The starting design was a 76-residue minibinder modelled against a largely helical patch of the NinB protein. All structures and outcomes described here were computed, and none was measured at the bench.

Target sequence: MEAEFLFHETTKDAAWQHLKEALATNKPHRVIIKPWKSTRSLSQNATFHMWCGEISKYLCDNGSKFTPETVKEMLKHTFLGYEVTEMIDATTQHTERVRTMRKTSKLDAGEMFHFMGQVERWATGIGCFVTIPENSEYMKLKREQDA

Starting binder: MSERERFKHRSPRDVRLLILALAKGWLALGLKAAGAPQEAVLRQLREYRRLVDQVESPDAREAALEDLEIYERRVQ

Folding the sequences together gives this model.
């Protein structure tokens, strides 16, 4: 299970509480600190990850066994697709064109909202009604769009 | 009636068809990524279409056909 939280001067006490909760489990945890990208909010990522679990359970309950990770990857295949990048082969010095799947970590908040909207509509279309927490960034953006 | 409320009344038969079709669409994407022959990929999308054509709800069928357009673009 993976958790992400913002570590910033204005949020540091909340982030510290999360680390203290992890210590209270008396189990080792991996802590990864990386620069925060302003490309999307933490609540969007958490909501999307929760949706992948909900979709996985729904599909399994209806006879199609997909893990949450497979659901995540196939939704990216479906709604994000691929991008073409140019890479230089260090051995040949030739430029190669490589198709790589777009990463959700590279989406800004608006792009992520659009992607999650596609996922929500698609899930509703097969009868899976994903949970939208009232205090989530996705719900906030959805209300702003509908206003 | 909200879109969620409309979809909550979808028949169990339609739901089963949509989920079976989903498996075909995702298989097509996976086969393409693995370098399978284009005929094998397109055969899965034809199965997707065949299953969706049996869906009774017009709204569900239309939405699934929109998804087919996405799958077709991804496997080009």
């Amino acid at each position: 299970m993976e958790a992400e939280f913002l570590f910033h001067e204005t949020t540091k006490d909340a982030a510290w509480q999360h680390l203290k909760e992890a210590l209270a489990t008396n189990k080792p945890h991996r802590v990864i600190i990386k620069p925060w990208k302003s490309t999307r909010s933490l609540s969007q990522n958490a909501t999307f990850h929760m949706w992948c679990g909900e979709i996985s359970k729904y599909l399994c309950d209806n006879g199609s066994k997909f893990t949450p990770e497979t659901v995540k990857e196939m939704l990216k295949h479906t709604f994000l697709g691929y991008e073409v990048t140019e890479m230089i082969d260090a051995t040949t010095q030739h430029t190669e064109r490589v198709r790589t799947m777009r990463k959700t970590s590279k989406l800004d908040a608006g792009e992520m909202f659009h992607f999650m909207g596609q996922v929500e509509r698609w899930a509703t279309g097969i009868g899976c009604f994903v949970t939208i927490p009232e205090n989530s960034e996705y719900m906030k953006l959805k209300r702003e769009q509908d206003a | 009636m909200s879109e969620r409320e409309r979809f909550k009344h979808r028949s169990p038969r339609d739901v089963r068809l949509l989920i079976l079709a989903l498996a075909k669409g995702w298989l097509a994407l996976g086969l393409k990524a693995a370098g399978a022959p284009q005929e094998a990929v397109l055969r899965q999308l034809r199965e997707y279409r065949r299953l969706v054509d049996q869906v009774e709800s017009p709204d569900a069928r239309e939405a699934a056909l929109e998804d087919l357009e996405i799958y077709e673009r991804r496997v080009q």

The binder's second helix laid Leu18, Ile19, Leu22, Trp26 and Leu29 across a mostly nonpolar target surface that included Tyr58, Leu59, Phe66, Met74, Trp122 and Ile126. From its fourth helix, Ile70 and Tyr71 met target Thr78, while Arg74 hydrogen-bonded to the target backbone there. Near the binder's N-terminus, Arg4, Phe7 and Lys8 gathered around target Phe129, and Arg10 reached the backbone of target Gly125. Each mutant was built on, and compared with, the best design so far, called the incumbent.

Carrying L29S, the binder was predicted to bind worse than the starting design. Leu29, on the second helix, had rested against target Met74 and His77, whereas the serine mutant could not be placed on the target with confidence. A short, polar side chain probably could not cover the methionine as leucine had. Leu29 stayed.

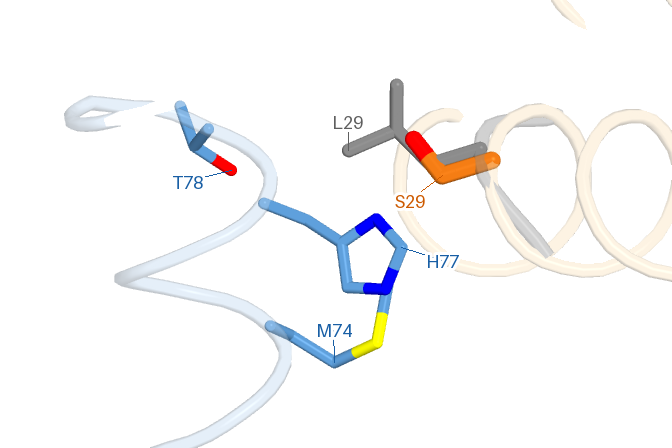
L29S laid onto the earlier design's pose, with the old side chain in gray, the new one in orange, and target Met74, His77 and Thr78 in blue. Only one of the repeated predictions is pictured each time, with dashes for its possible hydrogen bonds; the text follows the consensus of the predictions, so the two can differ.

Once R74M was introduced, the binder was expected to hold the target more loosely. Arg74, on the fourth helix, had hydrogen-bonded to the backbone of target His77 and Thr78 and leaned on Gly81. The mutant gave no reliable pose, but a methionine side chain cannot donate such bonds, which may account for the decline. The mutation was dropped.

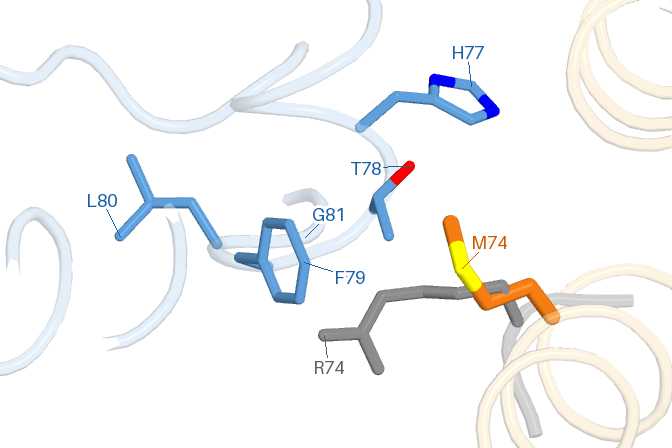
R74M beside target His77, Thr78, Phe79, Leu80 and Gly81.

Predicted binding after L22V was greatly improved. In the middle of the second helix, Leu22 had touched target Leu59 and Trp122; valine kept only the tryptophan, and binder Arg10 lost its hydrogen bond to target Gly125. These losses did not explain the gain, although a smaller nonpolar residue may have let the helix settle more comfortably. The L22V mutant became the incumbent.

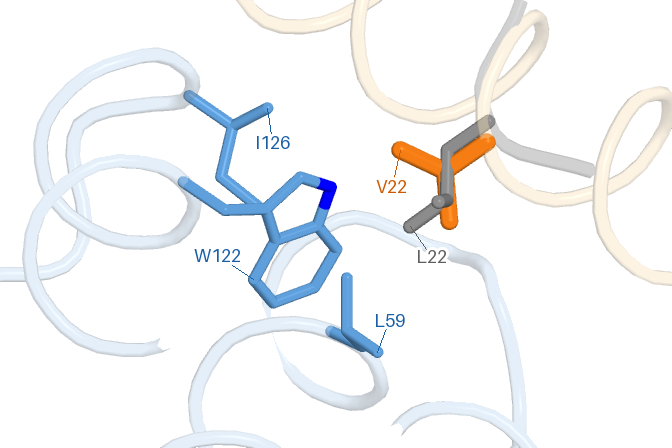
L22V with target Leu59, Trp122 and Ile126.

The next mutant, R74T, fell far short of the incumbent in computed binding. Arginine's bonds to the backbone of target His77 and Thr78 disappeared, and threonine only grazed His77, Tyr82 and Arg99. It was probably too short to reach the same backbone groups. Elsewhere, binder Phe7 shifted from target Thr124 and Gly125 to Ile126 and Gly127, and binder Leu18 left Ile126.

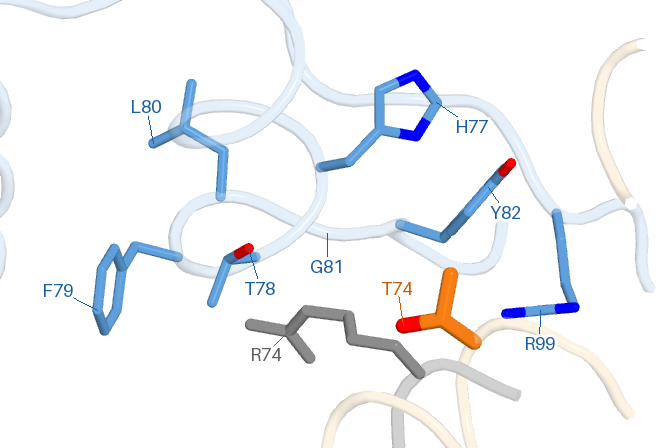
R74T with the target stretch from His77 to Tyr82, and Arg99.

With W26F, the binder was predicted to bind far worse than the incumbent. Trp26, on the second helix, had filled a hydrophobic site formed by target Leu59, Phe66, Val71, Met74, Leu75 and Trp122. Phenylalanine reached only Phe66, Met74 and Trp122, while binder Ile19 lost target Leu59 and binder Ile70 lost target Phe79. The smaller ring apparently left too much of the site unfilled.

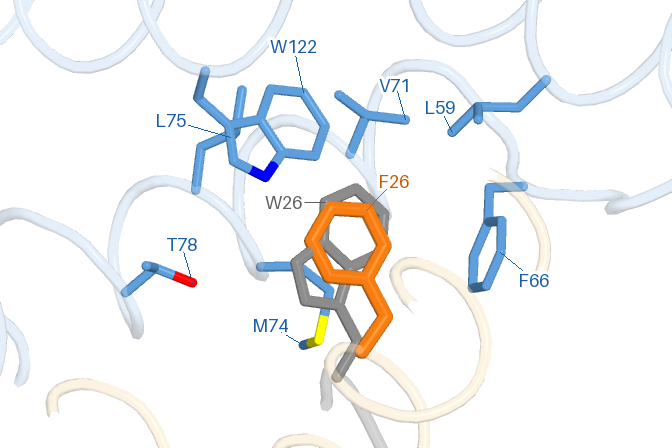
W26F among target Leu59, Phe66, Val71, Met74, Leu75, Thr78 and Trp122.

Once I70L was in place, the modelled binder held the target much more loosely. Ile70, on the fourth helix, had lain against both Thr78 and Phe79 of the target, but leucine retained only Phe79. Binder Leu18 also came away from target Ile126. Since the two side chains are equal in size and similarly nonpolar, shape was the likely cause: isoleucine's branch close to the backbone seemed to suit this surface.

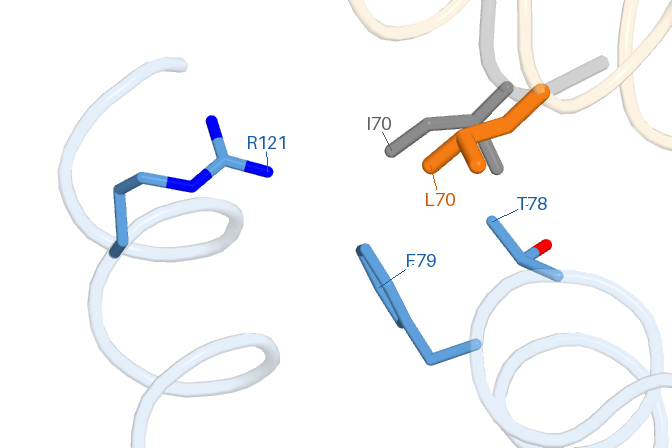
I70L near target Thr78, Phe79 and Arg121.

Binding to the target after R74E was sharply reduced in the prediction. Glutamate gave up arginine's bonds to the backbone of target His77 and Thr78, instead contacting Tyr82 and forming a salt bridge with Arg99. Binder Phe7 and Leu18 changed as they had with R74T. A carboxylate cannot donate hydrogen bonds to backbone carbonyls, and the new charge pair was apparently no substitute.

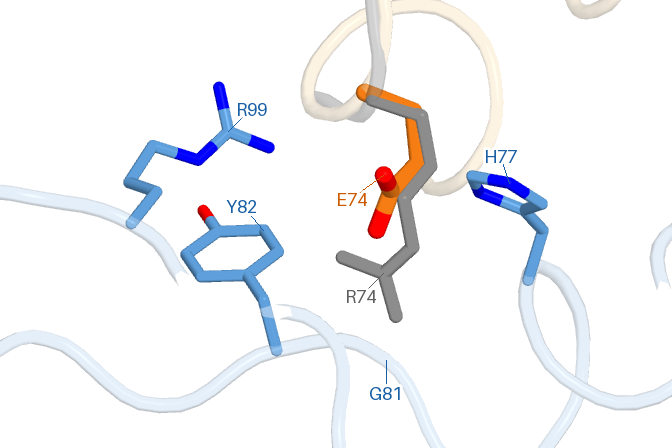
R74E with target His77, Gly81, Tyr82 and Arg99, the old binder laid onto the new pose.

The I19L mutant underperformed the incumbent in predicted binding. Ile19, on the second helix, had sat against target Tyr58, Leu59 and Asn62. Leucine kept all of these and added Ile126, so the contacts offered no explanation for the decline. Touching more of the target did not by itself make a better design, and Ile19 was retained.

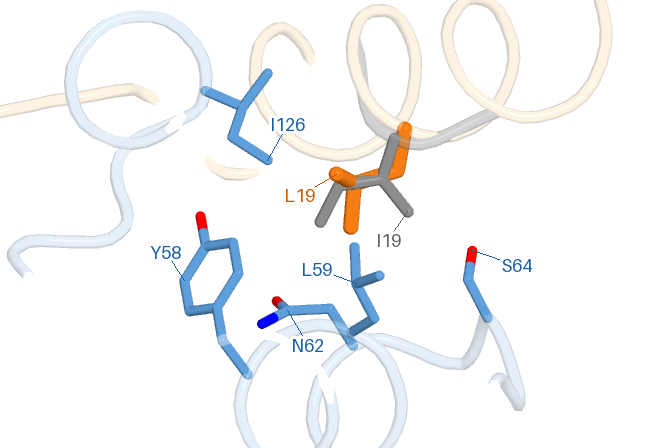
I19L with target Tyr58, Leu59, Asn62, Ser64 and Ile126.

Carrying Y71W, the binder was computed to bind far worse than the incumbent. Tyr71, on the fourth helix, had rested on target Thr78. Tryptophan did the same and added a hydrogen bond to it, while binder Phe7 picked up target Gly127. Nothing in these gains accounted for the result, though the bulkier indole may have been awkward to accommodate.

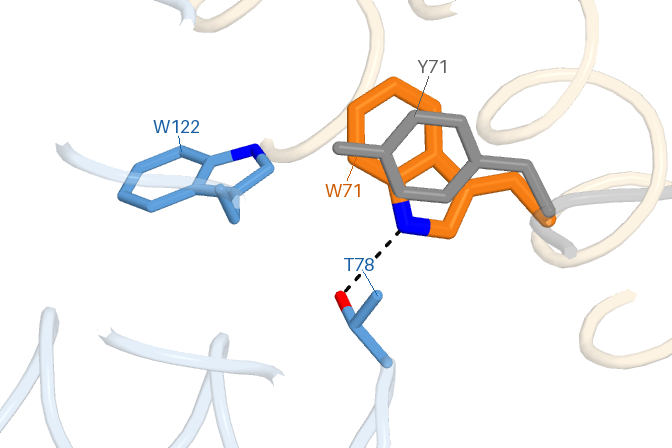
Y71W beside target Thr78 and Trp122.

With Y71H introduced instead, the binder's expected hold on the target loosened. Histidine hardly reached target Thr78, where tyrosine had made close contact, and a new contact between binder Ile19 and target Ile126 did not make up the difference. As both a larger and a smaller ring had lost ground, tyrosine's dimensions seemed the best fit of those tried.

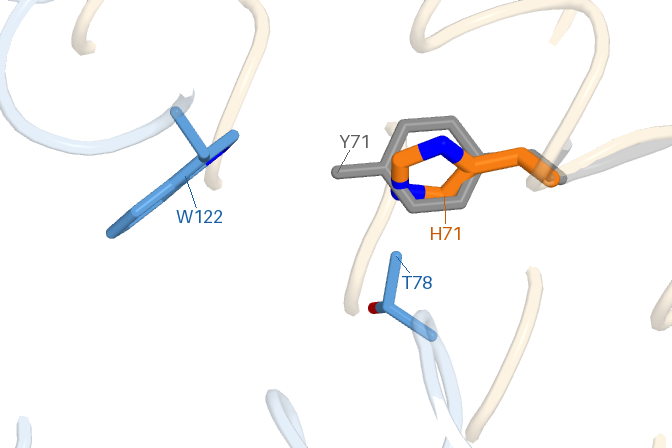
Y71H beside target Thr78 and Trp122.

Computed binding after V22Y was greatly reduced. Val22 had been tucked against target Trp122, and with tyrosine there the binder had no dependable placement. Together with valine's advantage over leucine, this suggested a tight space between the second helix and the target, with little room for an aromatic ring. The incumbent still carried L22V alone.

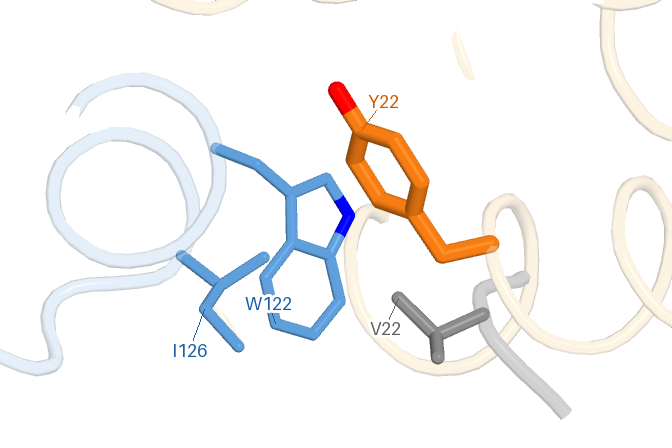
V22Y with target Trp122 and Ile126.

The R74Q mutant outperformed the incumbent in predicted binding. Glutamine let go of target His77 and Gly81, but kept the hydrogen bond to the backbone of Thr78 and also nestled against that residue. Elsewhere, binder Arg4 gained a bond to the backbone of target Val130, and binder Val15 and Ile19 reached target Asn62 and Ser64, respectively, while binder Phe7 lost Gly125. The amide probably supplied a donor at a suitable distance, with no need for a positive charge. R74Q joined L22V in the incumbent.

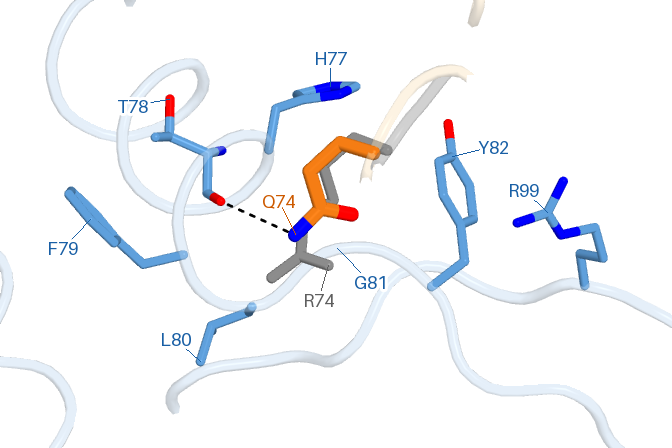
R74Q with the target stretch from His77 to Tyr82, and Arg99.

Carrying V22Y on this new background, the binder was predicted to bind far worse than the incumbent. Val22 had by now been touching both Trp122 and Ile126 of the target, and the tyrosine mutant again yielded no trustworthy pose. The change on the fourth helix had apparently made no extra room at position 22.

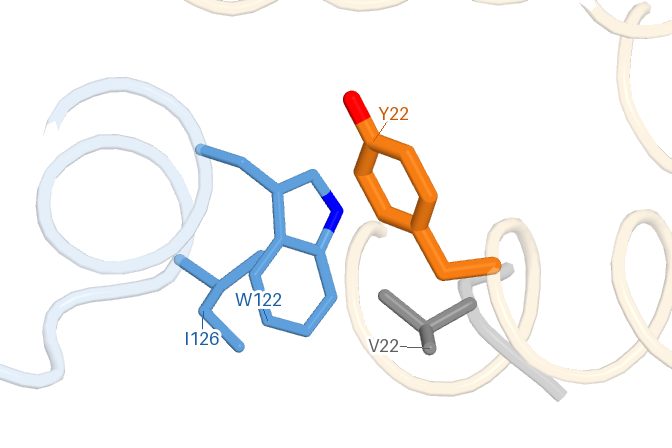
V22Y in the Gln74 binder, with target Trp122 and Ile126.

Once L18Y was made, the binder was expected to hold the target far more loosely. Leu18, on the second helix, had lain on target Ile126; tyrosine kept that contact and extended to Gly125. However, binder Val15, Ile19 and Val22 lost target Asn62, Ser64 and Ile126, respectively. The larger ring may have nudged this part of the helix away, costing its neighbours their contacts.

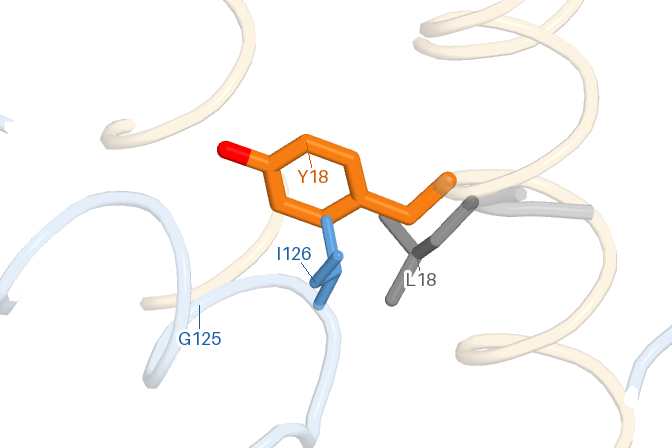
L18Y next to target Gly125 and Ile126.

Modelled binding after Q74K was reduced. Glutamine's hydrogen bond to the backbone of target Thr78 was lost, and lysine merely brushed His77, Thr78, Leu80 and Gly81. Binder Trp26 also lost target Leu75 and its own hydrogen bond to Thr78, and binder Tyr71 came off Thr78. Lysine can donate hydrogen bonds, so the placement of the donor seemed to matter as well as its presence. Gln74 stayed.

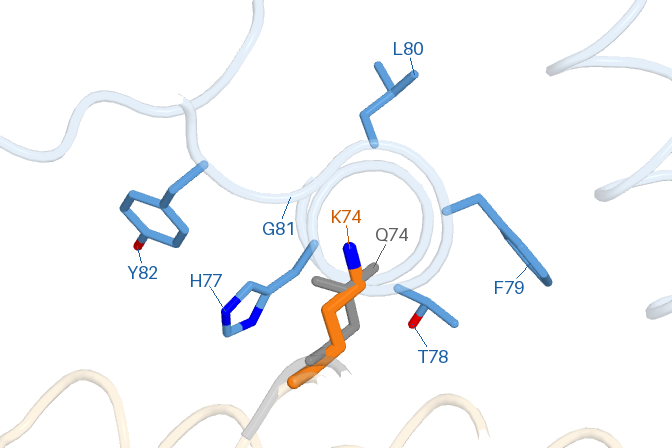
Q74K along the target stretch from His77 to Tyr82.

The binder carrying R10L surpassed the incumbent in computed binding. Arg10, in the loop after the first helix, had been only skimming target residues Thr124 to Gly127. Leucine settled onto target Ile126, while binder Phe7 regained target Gly125 and binder Lys8 met target Phe129. A nonpolar partner for the isoleucine seemed more useful than arginine's on-and-off bond to Gly125, which had reappeared in several losing mutants. R10L was carried forward with L22V and R74Q.

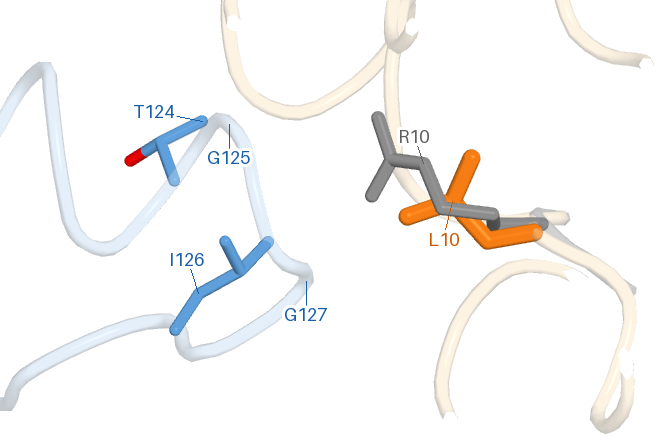
R10L with target Thr124, Gly125, Ile126 and Gly127.

With L18Y added to that design, the binder was predicted to bind far worse than the incumbent. Leu18 had still rested on target Ile126, and this time the tyrosine mutant could not be positioned reliably. Binder Leu10 and Val22 shared the same isoleucine, so there was probably little space around it for a bulky ring.

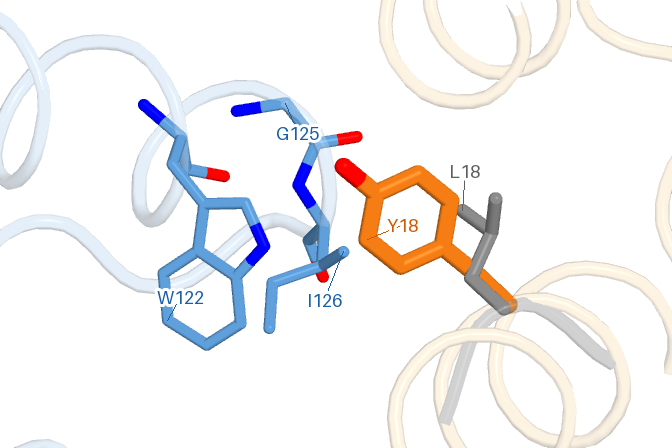
L18Y laid onto the earlier design's pose, with target Trp122, Gly125 and Ile126.

Once A33I was introduced, the modelled binder held the target about as before. Ala33, farther along the second helix, had scarcely reached target His77 and Tyr82, and isoleucine made proper contact with both. The added packing brought no clear benefit, perhaps because it lay at the rim of the interface. The incumbent kept its alanine.

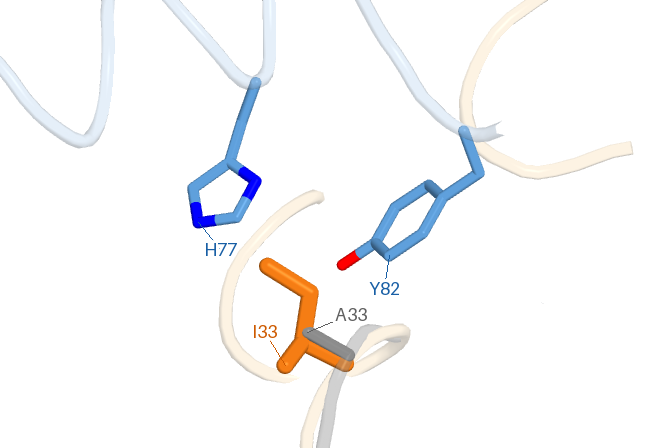
A33I beside target His77 and Tyr82.

Predicted binding after W26Y was much reduced. Tyrosine kept target Phe66 and Met74 and picked up Thr70, but gave up tryptophan's contacts with Leu59, Val71, Leu75 and Trp122 and its hydrogen bond to Thr78. Target Met74 exchanged binder Leu29 for Val22, and binder Tyr71 lost a hydrogen bond to target Trp122. As with phenylalanine, a single ring seemed unable to span the site that the indole occupied, and Trp26 was retained.

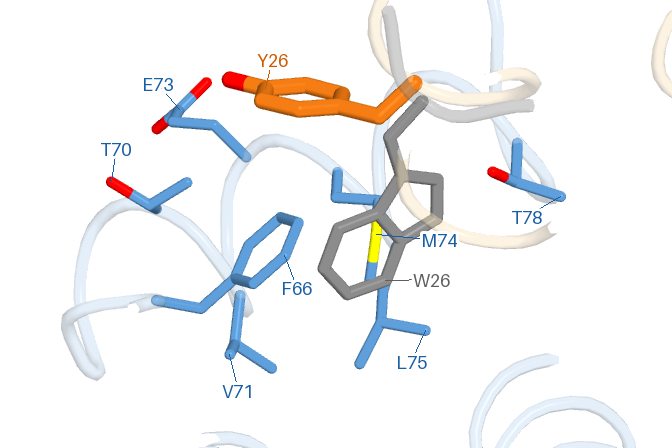
W26Y among target Phe66, Thr70, Val71, Glu73, Met74, Leu75 and Thr78.

The best design of the series was R10L/L22V/R74Q, which had a confidently modelled interface and was predicted to bind far better than the start.

Final binder: MSERERFKHLSPRDVRLLILAVAKGWLALGLKAAGAPQEAVLRQLREYRRLVDQVESPDAREAALEDLEIYERQVQ

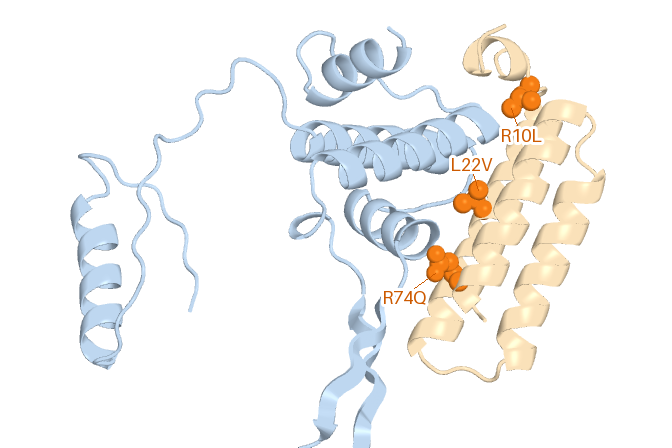
The whole final complex, with the target in pale blue, the binder in pale orange, and the side chains changed by R10L/L22V/R74Q as orange spheres.

Overall, the predictions favored a binder whose second helix fitted NinB's nonpolar surface closely. Its anchor was tryptophan at position 26, spanning the site between target Leu59, Phe66, Met74 and Trp122 and hydrogen-bonding to Thr78. Around it, they preferred aliphatic side chains: a small valine at 22 against target Trp122, leucines at 18 and at loop position 10 against Ile126, isoleucine at 19 by Tyr58 and Leu59, and leucine at 29 over Met74. On the fourth helix, they favored isoleucine at 70 and tyrosine at 71 around target Thr78, with a donor at 74 that reached the Thr78 backbone, glutamine doing better than arginine.

The changes to avoid, by the same predictions, were smaller rings at 26, tyrosine at 18 or 22, serine at 29, a resized ring at 71, leucine in place of isoleucine at 19 or 70, and side chains at 74 that missed the backbone bond. An extra contact, hydrogen bond or salt bridge was no guarantee of better predicted binding; this target appeared to reward side chains whose size and shape let the rest of the interface stay seated.